A two-helix binder for the NemR repressor

How does a small protein grip a surface that is both greasy and charged? The site on the HTH-type transcriptional repressor NemR from Cedecea neteri mixes alanines, leucines and a phenylalanine with acidic and basic side chains, spread over helices and loops. A binder has to cover the nonpolar patches without stranding the charges beside them.

The target sequence is: MKTAEGARRGPKPNAGTRTNLLQAGLDVLHAEGYAASSIQLIVEAADVPKGSFYNHFSSKEVFTAELVDLYFQRAEQRLDKAFSRHELAPIARLAAYFDELMVVFRQQQFARGCLLGNLSGEVADHSEIIRLKLEDKLNRWSEVIEACLKEAQQLNQLDTAMPAEALSRFILNAWEGALLRMRAEKDATALQEFRFFIFEHLLVGR

The starting binder, a 73-residue miniprotein, is: LEKEIKRMKKLIGLLTGLPANFDYSMGYYKEAIEQSDGKEKKLLIRFREMAKELFKENAANILRRMEETKKKM

The predicted pose of the binder on its target:
Amino acid sequence: MKTAEGARRGPKPNAGTRTNLLQAGLDVLHAEGYAASSIQLIVEAADVPKGSFYNHFSSKEVFTAELVDLYFQRAEQRLDKAFSRHELAPIARLAAYFDELMVVFRQQQFARGCLLGNLSGEVADHSEIIRLKLEDKLNRWSEVIEACLKEAQQLNQLDTAMPAEALSRFILNAWEGALLRMRAEKDATALQEFRFFIFEHLLVGR
Amino acid sequence: LEKEIKRMKKLIGLLTGLPANFDYSMGYYKEAIEQSDGKEKKLLIRFREMAKELFKENAANILRRMEETKKKM
């Protein structure tokens, strides 16, 4: 028996349909980009009527902001898993995280890239709602990297000449730049160059 | 080079993260080289060898600083 929660009348959000729209939308938007991902394309991918979209979301812009949340939630889970590897030193945990990401991008034939970077380039100048969401998630992502670097500094495994905040922001910027080149070049070169410079040169103590 | 690296790892052991991070990188390159071909394999082999030379240089600098500090005591 459904509780009072299920007693609403008329058109109302269906949790299963809402989840299907979000999952289909994430795949479509990640593959095609914002402008090319019509609501019609999204509802077709989710196998629901177009009217169902507007029962759950007021606009494509609002929907996309929720997709940014969903994308980052999945990225954060990967970060948490990598950081639980206590058998590894902090910098090795970070390297393992990026190594796992490189496997994912190879499996995707070096297509698509990072949704956060993609939307930053395409949409941030045109949607304040999406821009603020992107800024928040990019900041949180760099903060997780920063925590890892601070741990390394506290253990004397990374010098303190550069603040961990500056290093973490630079590393994330460099990663997004490498993904940009990866999409254009369709191979692992830029990612392998990122890995080498960051972990064999930038983050090595002196 | 391999013999020098082993000796340097022993000398700087737990004083820095350098040996542990280097060991992780060598494991990465072993797996990545094995699973790659063509242009990428050649690049990874080059990076592996460059990483060994960088480790040697960085370890030597650390050991030199440790020796200089010891003399001033």

All structures and binding outcomes here come from calculation, and none has been tested by experiment. Each mutant is compared with the parent sequence, meaning the best design up to that point. Residues numbered above 73 always belong to the target.

At the start, the binder's first helix sets Tyr24 and Tyr28 around the target's Asp99. Its second helix lays Phe47, Met50 and Leu54 along the target's Phe196.

What does glutamate in place of Asp23, on the binder's first helix, do? The mutant is predicted to bind better. Neither side chain holds a steady contact with the target, but the binder's Leu14 gains a backbone hydrogen bond with the target's Asn156 and packs against Leu158. Glutamate suits helices better than aspartate, so the benefit may come indirectly through the binder's shape. This mutant becomes the parent sequence.

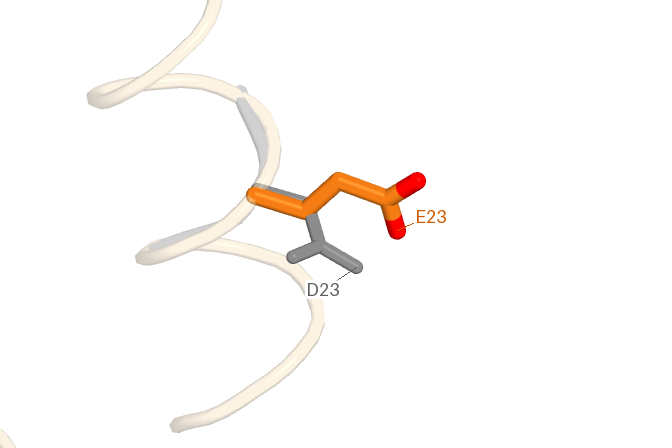
Glutamate in place of Asp23, with the old side chain gray and the new one orange; target residues, blue in these close-ups, are too distant to appear here. The close-ups each come from a single predicted structure, whose polar contacts are dashed; the text follows the consensus of the predictions, so the two can differ.

How does phenylalanine in place of the binder's Tyr24 fare? Predicted affinity is lower. The ring still rests on the target's Leu88, Ala92, Ala95 and Ala96, but without the hydroxyl it cannot hydrogen-bond to Asp99. The binder's Leu14 also loses its new contacts, while Ser25 gains a hydrogen bond to Arg195 and Arg65 packs against Arg206. The position appears to need a polar tip as well as a ring, and tyrosine stays.

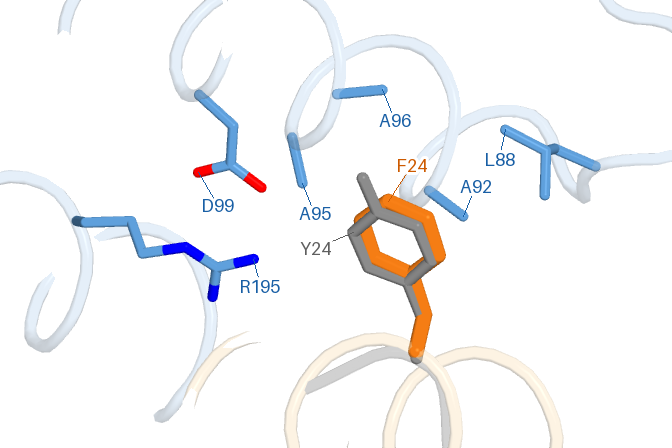
Phenylalanine in place of Tyr24, near the target's Leu88, Ala92, Ala95, Ala96 and Asp99.

What follows from alanine in place of Ser25, arginine in place of Glu40, serine in place of Phe47 and glycine in place of Asn61? This mutant is far less likely to bind, by the model, and has no reliable docked structure. In the parent sequence, Ser25 hydrogen-bonds to the target's Glu200, Glu40 pairs with Arg106, and Phe47 covers Gln192, Glu193 and Phe196, while Asn61 only grazes Arg206. Removing a hydroxyl, reversing a charge and stripping away a ring could each hurt, and their effects cannot be separated.

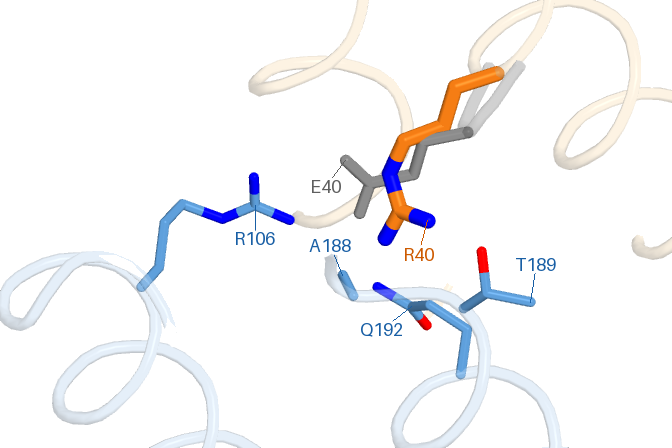
Arginine in place of Glu40, overlaid on the parent's pose near the target's Arg106 and Gln192.

What about arginine in place of Asn21, phenylalanine in place of Tyr24, methionine in place of Leu43 and proline in place of Ala51? The combination is computed to be strongly unfavorable, and the model cannot place it with confidence. The original binder residues touch the target's Ile91, the patch beside Asp99, Thr189 and Glu200, respectively. The mutation at 24 is already predicted to cost something alone, and proline probably disrupts the second helix, though its share is unknown.

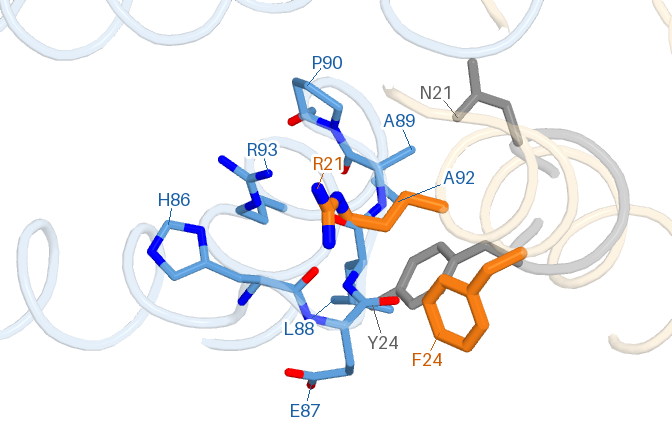
Phenylalanine in place of Tyr24 and arginine in place of Asn21, overlaid on the parent's pose near the target's Leu88, Ala89 and Ala92.

Does tyrosine in place of Phe47, on the binder's second helix, make a difference? Predicted affinity is about the same. Either ring lies against the target's Gln192, Glu193 and Phe196, and the hydroxyl finds no new partner. The ring seems to be what counts, and the parent sequence is unchanged.

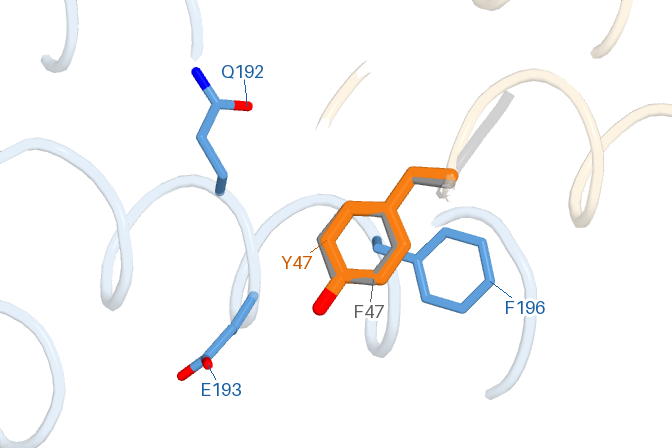
Tyrosine in place of Phe47, beside the target's Gln192, Glu193 and Phe196.

What is the effect of phenylalanine in place of Arg65, late in the second helix? The mutant is expected to be a stronger binder. Arginine's hydrogen bond to the backbone of the target's Arg206 disappears, and phenylalanine makes no lasting contact. Instead, the binder's Lys10 bonds to that backbone and Leu14 moves from Leu158 to Arg206, while Asn58 leaves Val204. The target's tail may simply settle better against the first helix, but the contacts do not clearly explain the gain. This is the new parent sequence.

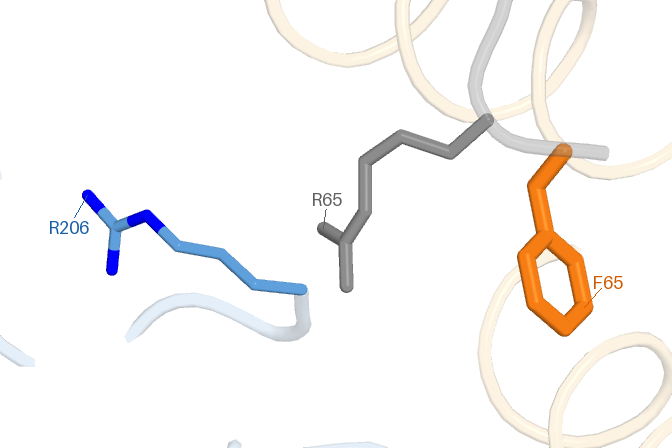
Phenylalanine in place of Arg65, with the target's Arg206.

How does the binder respond to leucine in place of Tyr28, aspartate in place of Tyr29, glutamine in place of Lys39 and aspartate in place of Leu54? It is predicted to bind far worse, with no trustworthy binding geometry. Tyr28 normally lies against the target's Asp99 and Arg195 and hydrogen-bonds to Gln192, a bond leucine cannot make. Leu54 covers Phe196 and Glu200, where aspartate would put a negative charge beside a nonpolar ring and another acid. Tyr29 and Lys39 make only glancing contact, so the mutations at 28 and 54 are the likelier causes.

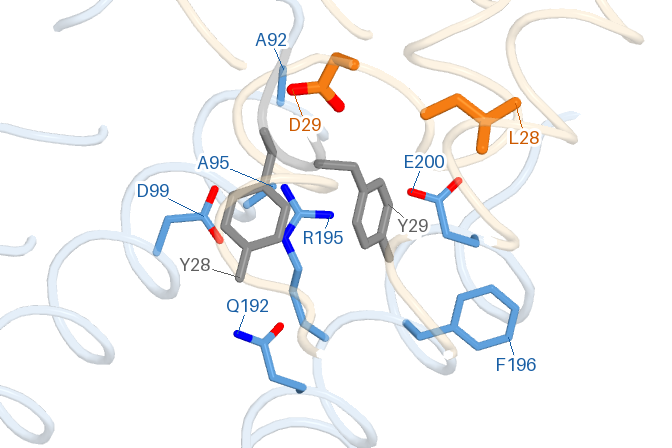
Leucine in place of Tyr28 and aspartate in place of Tyr29, overlaid on the parent's pose near the target's Asp99, Gln192, Arg195 and Glu200.

What happens with lysine in place of the binder's Phe47? Predicted affinity is much lower, and no dependable complex emerges. Lysine might in principle pair with the target's Glu193, but it lacks the flat face that covers Gln192, Glu193 and Phe196. With tyrosine tolerated here, this single mutation suggests that ring packing matters more than a complementary charge.

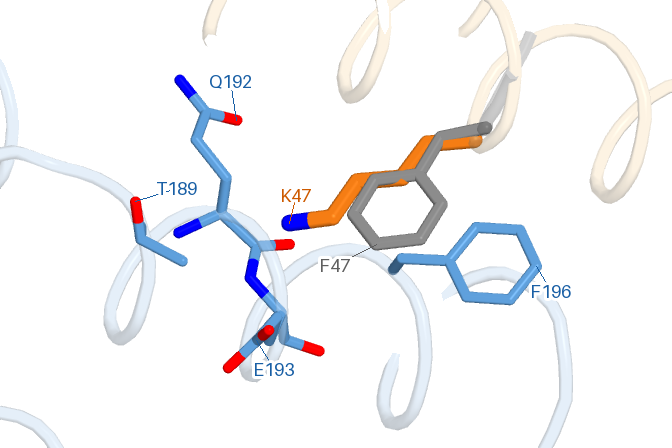
Lysine in place of Phe47, overlaid on the parent's pose near the target's Gln192, Glu193 and Phe196.

What comes of proline in place of Gly17, glutamine in place of Asn21, leucine in place of Glu40 and methionine in place of Leu44? The model expects a much weaker binder. Proline packs against the target's Gln157 and methionine keeps the contact with Gln192, but glutamine lets go of Ile91. Leucine at 40 forfeits the salt bridge to Arg106 and the hydrogen bond to Gln192. The binder's Tyr24, though unmutated, also slips off Leu88, Ala92 and Ala95. Both helices seem to lose grip, with no one mutation clearly responsible.

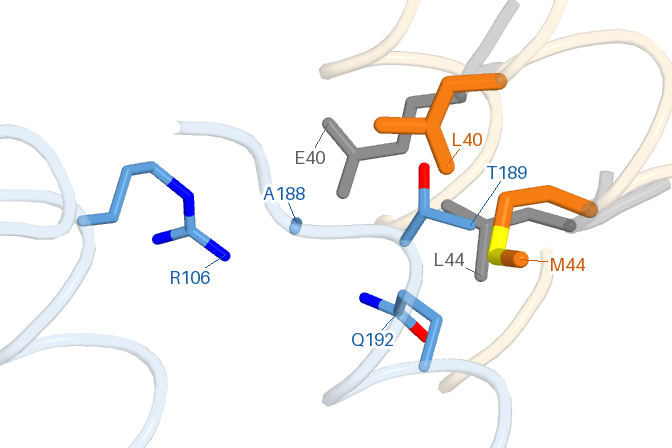
Leucine in place of Glu40 and methionine in place of Leu44, near the target's Arg106, Thr189 and Gln192.

How do leucine in place of Tyr28, glutamate in place of Phe47, tryptophan in place of Met50 and arginine in place of Ala51 work together? Binding is far less likely, by the model, which finds no convincing way to dock the mutant. The ring beside the target's Asp99 is gone, and glutamate at 47 would face the acidic Glu193. Much bulkier residues also replace those touching Phe196 and Glu200. Repulsion and crowding are both plausible, but neither is isolated.

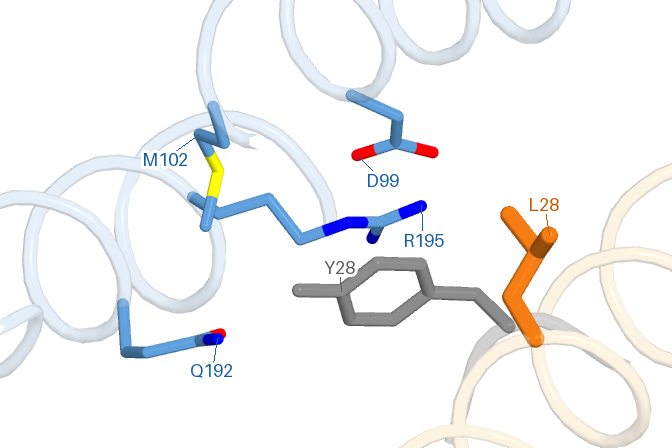
Leucine in place of Tyr28, overlaid on the parent's pose near the target's Asp99, Met102, Gln192 and Arg195.

What results from valine in place of Pro19, tyrosine in place of Phe47, aspartate in place of Asn61 and arginine in place of Phe65? Predicted affinity is higher. Tyrosine keeps the packing at 47, and the restored arginine again bonds to the backbone of the target's Arg206. The binder's Lys10 gives up that bond, and Glu40 loses its bond to Gln192. Positions 19 and 61 have no steady target contact before or after. Valine might regularize the first helix, and aspartate might pair with Arg65 a turn away, but the contacts leave the gain unexplained. All four mutations pass into the parent sequence.

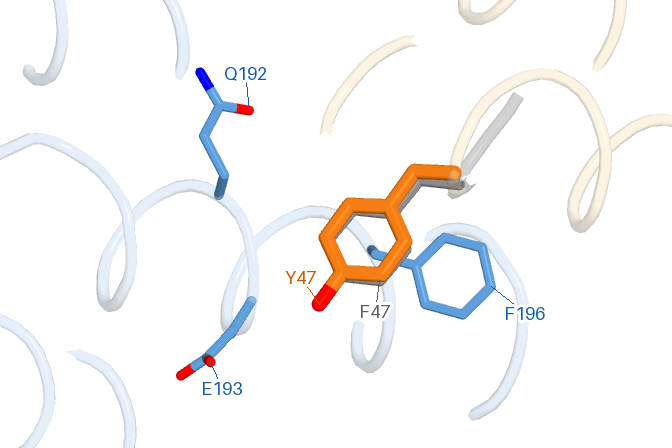
Tyrosine in place of Phe47 in this combination, with the target's Gln192, Glu193 and Phe196.

What does arginine in place of the binder's Tyr24 bring? This mutant is predicted to bind worse. Arginine forms a salt bridge with the target's Asp99 and still touches Ala96, but it abandons Leu88, Ala92 and Ala95 and sits near the like charges of Arg85 and Arg195. The binder's Asn21 trades Ile91 for a hydrogen bond to the Phe199 backbone, and Leu14 regains Leu158. Phenylalanine offers the packing and arginine the polar partner, whereas tyrosine, which is kept, apparently succeeds by supplying both.

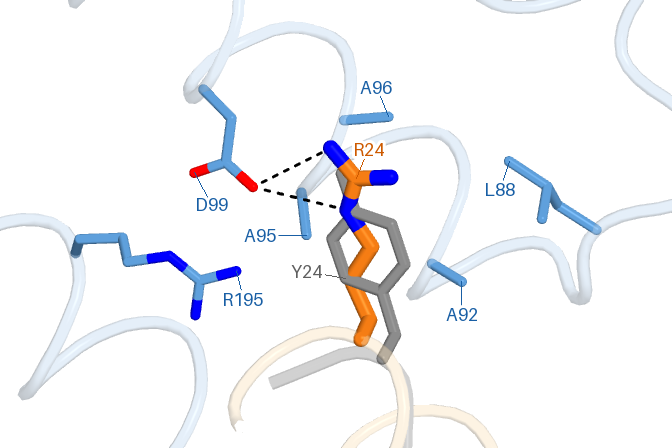
Arginine in place of Tyr24, near the target's Leu88, Ala96, Asp99 and Arg195.

How does asparagine in place of Gly17, on the first helix, affect binding? The mutation is computed to be unfavorable. Glycine only brushes the target's Gln157, whereas asparagine packs against it and hydrogen-bonds to its backbone, and the binder's Leu14 picks up Leu158. These added contacts do not explain the decline. Glycine's small size or backbone freedom may matter, so it stays.

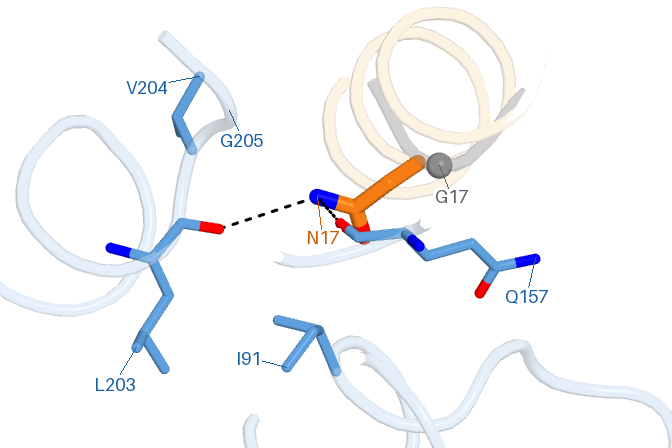
Asparagine in place of Gly17, near the target's Ile91, Gln157 and Val204.

What about aspartate in place of Gly17, glutamate in place of Ala20, arginine in place of Glu40 and tryptophan in place of Tyr47? The mutant is expected to be a far weaker binder, and it docks differently. Asp17 now pairs with the target's Arg106, with Glu20 nearby, while Arg40 has no steady partner. Tryptophan lies on His201 and Val204, away from Phe196. The rearranged charges may drive the shift, so this says little about tryptophan alone.

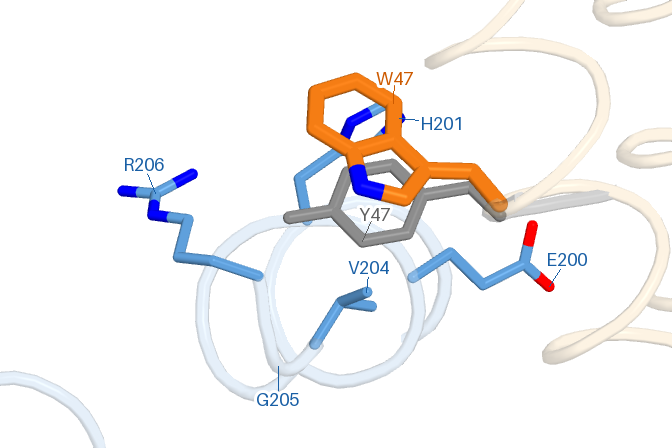
Tryptophan in place of Tyr47, with the parent overlaid on the mutant's pose, near the target's His201 and Val204.

What is the outcome of serine in place of Thr16, phenylalanine in place of Ala20, phenylalanine in place of Asn21 and threonine in place of Leu54? Predicted affinity is lower. Position 16 still only skims the target's Gln157. The new ring at 20 packs against Ala89, and the one at 21 reaches beyond Ile91 to Ala92, Ala95 and Phe199. Threonine, however, loses Phe196 and hardly reaches Glu200, and the binder's Leu14 leaves Arg206. Those losses may outweigh the extra packing, and the mutant is not kept.

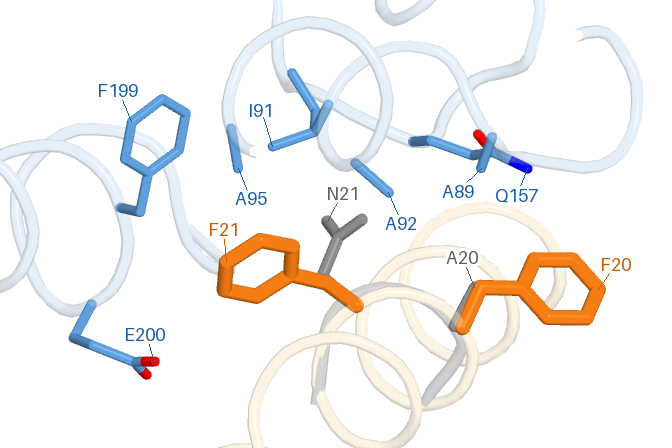
Phenylalanines in place of Ala20 and Asn21, near the target's Ala89, Ile91, Ala92, Ala95 and Phe199.

The best design overall carries Val19, Glu23, Tyr47 and Asp61, with Arg65 restored. It is predicted to bind far better than the starting binder, and its modelled interface is confident.

Its sequence is: LEKEIKRMKKLIGLLTGLVANFEYSMGYYKEAIEQSDGKEKKLLIRYREMAKELFKENAADILRRMEETKKKM

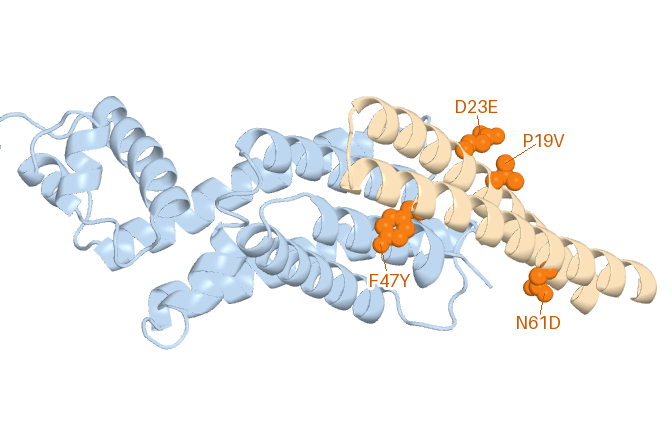
The whole final complex, with the target pale blue, the binder pale orange and the side chains that differ from the start as orange spheres.

The predictions favor a binder with tyrosine at 24, covering the target's leucine and alanine patch while bonding to Asp99, and phenylalanine or tyrosine at 47, against Gln192, Glu193 and Phe196. With evidence only from combined mutations, they also favor Tyr28 reaching Gln192, a hydroxyl at 25 for Arg195 and Glu200, an acid at 40 facing Arg106, and nonpolar residues at 50 and 54 over Phe196. Glycine is preferred at 17, and helix-friendly residues outside the interface may help. The things to avoid are charged replacements for the anchoring rings, like charges facing each other, and probably proline within the second helix.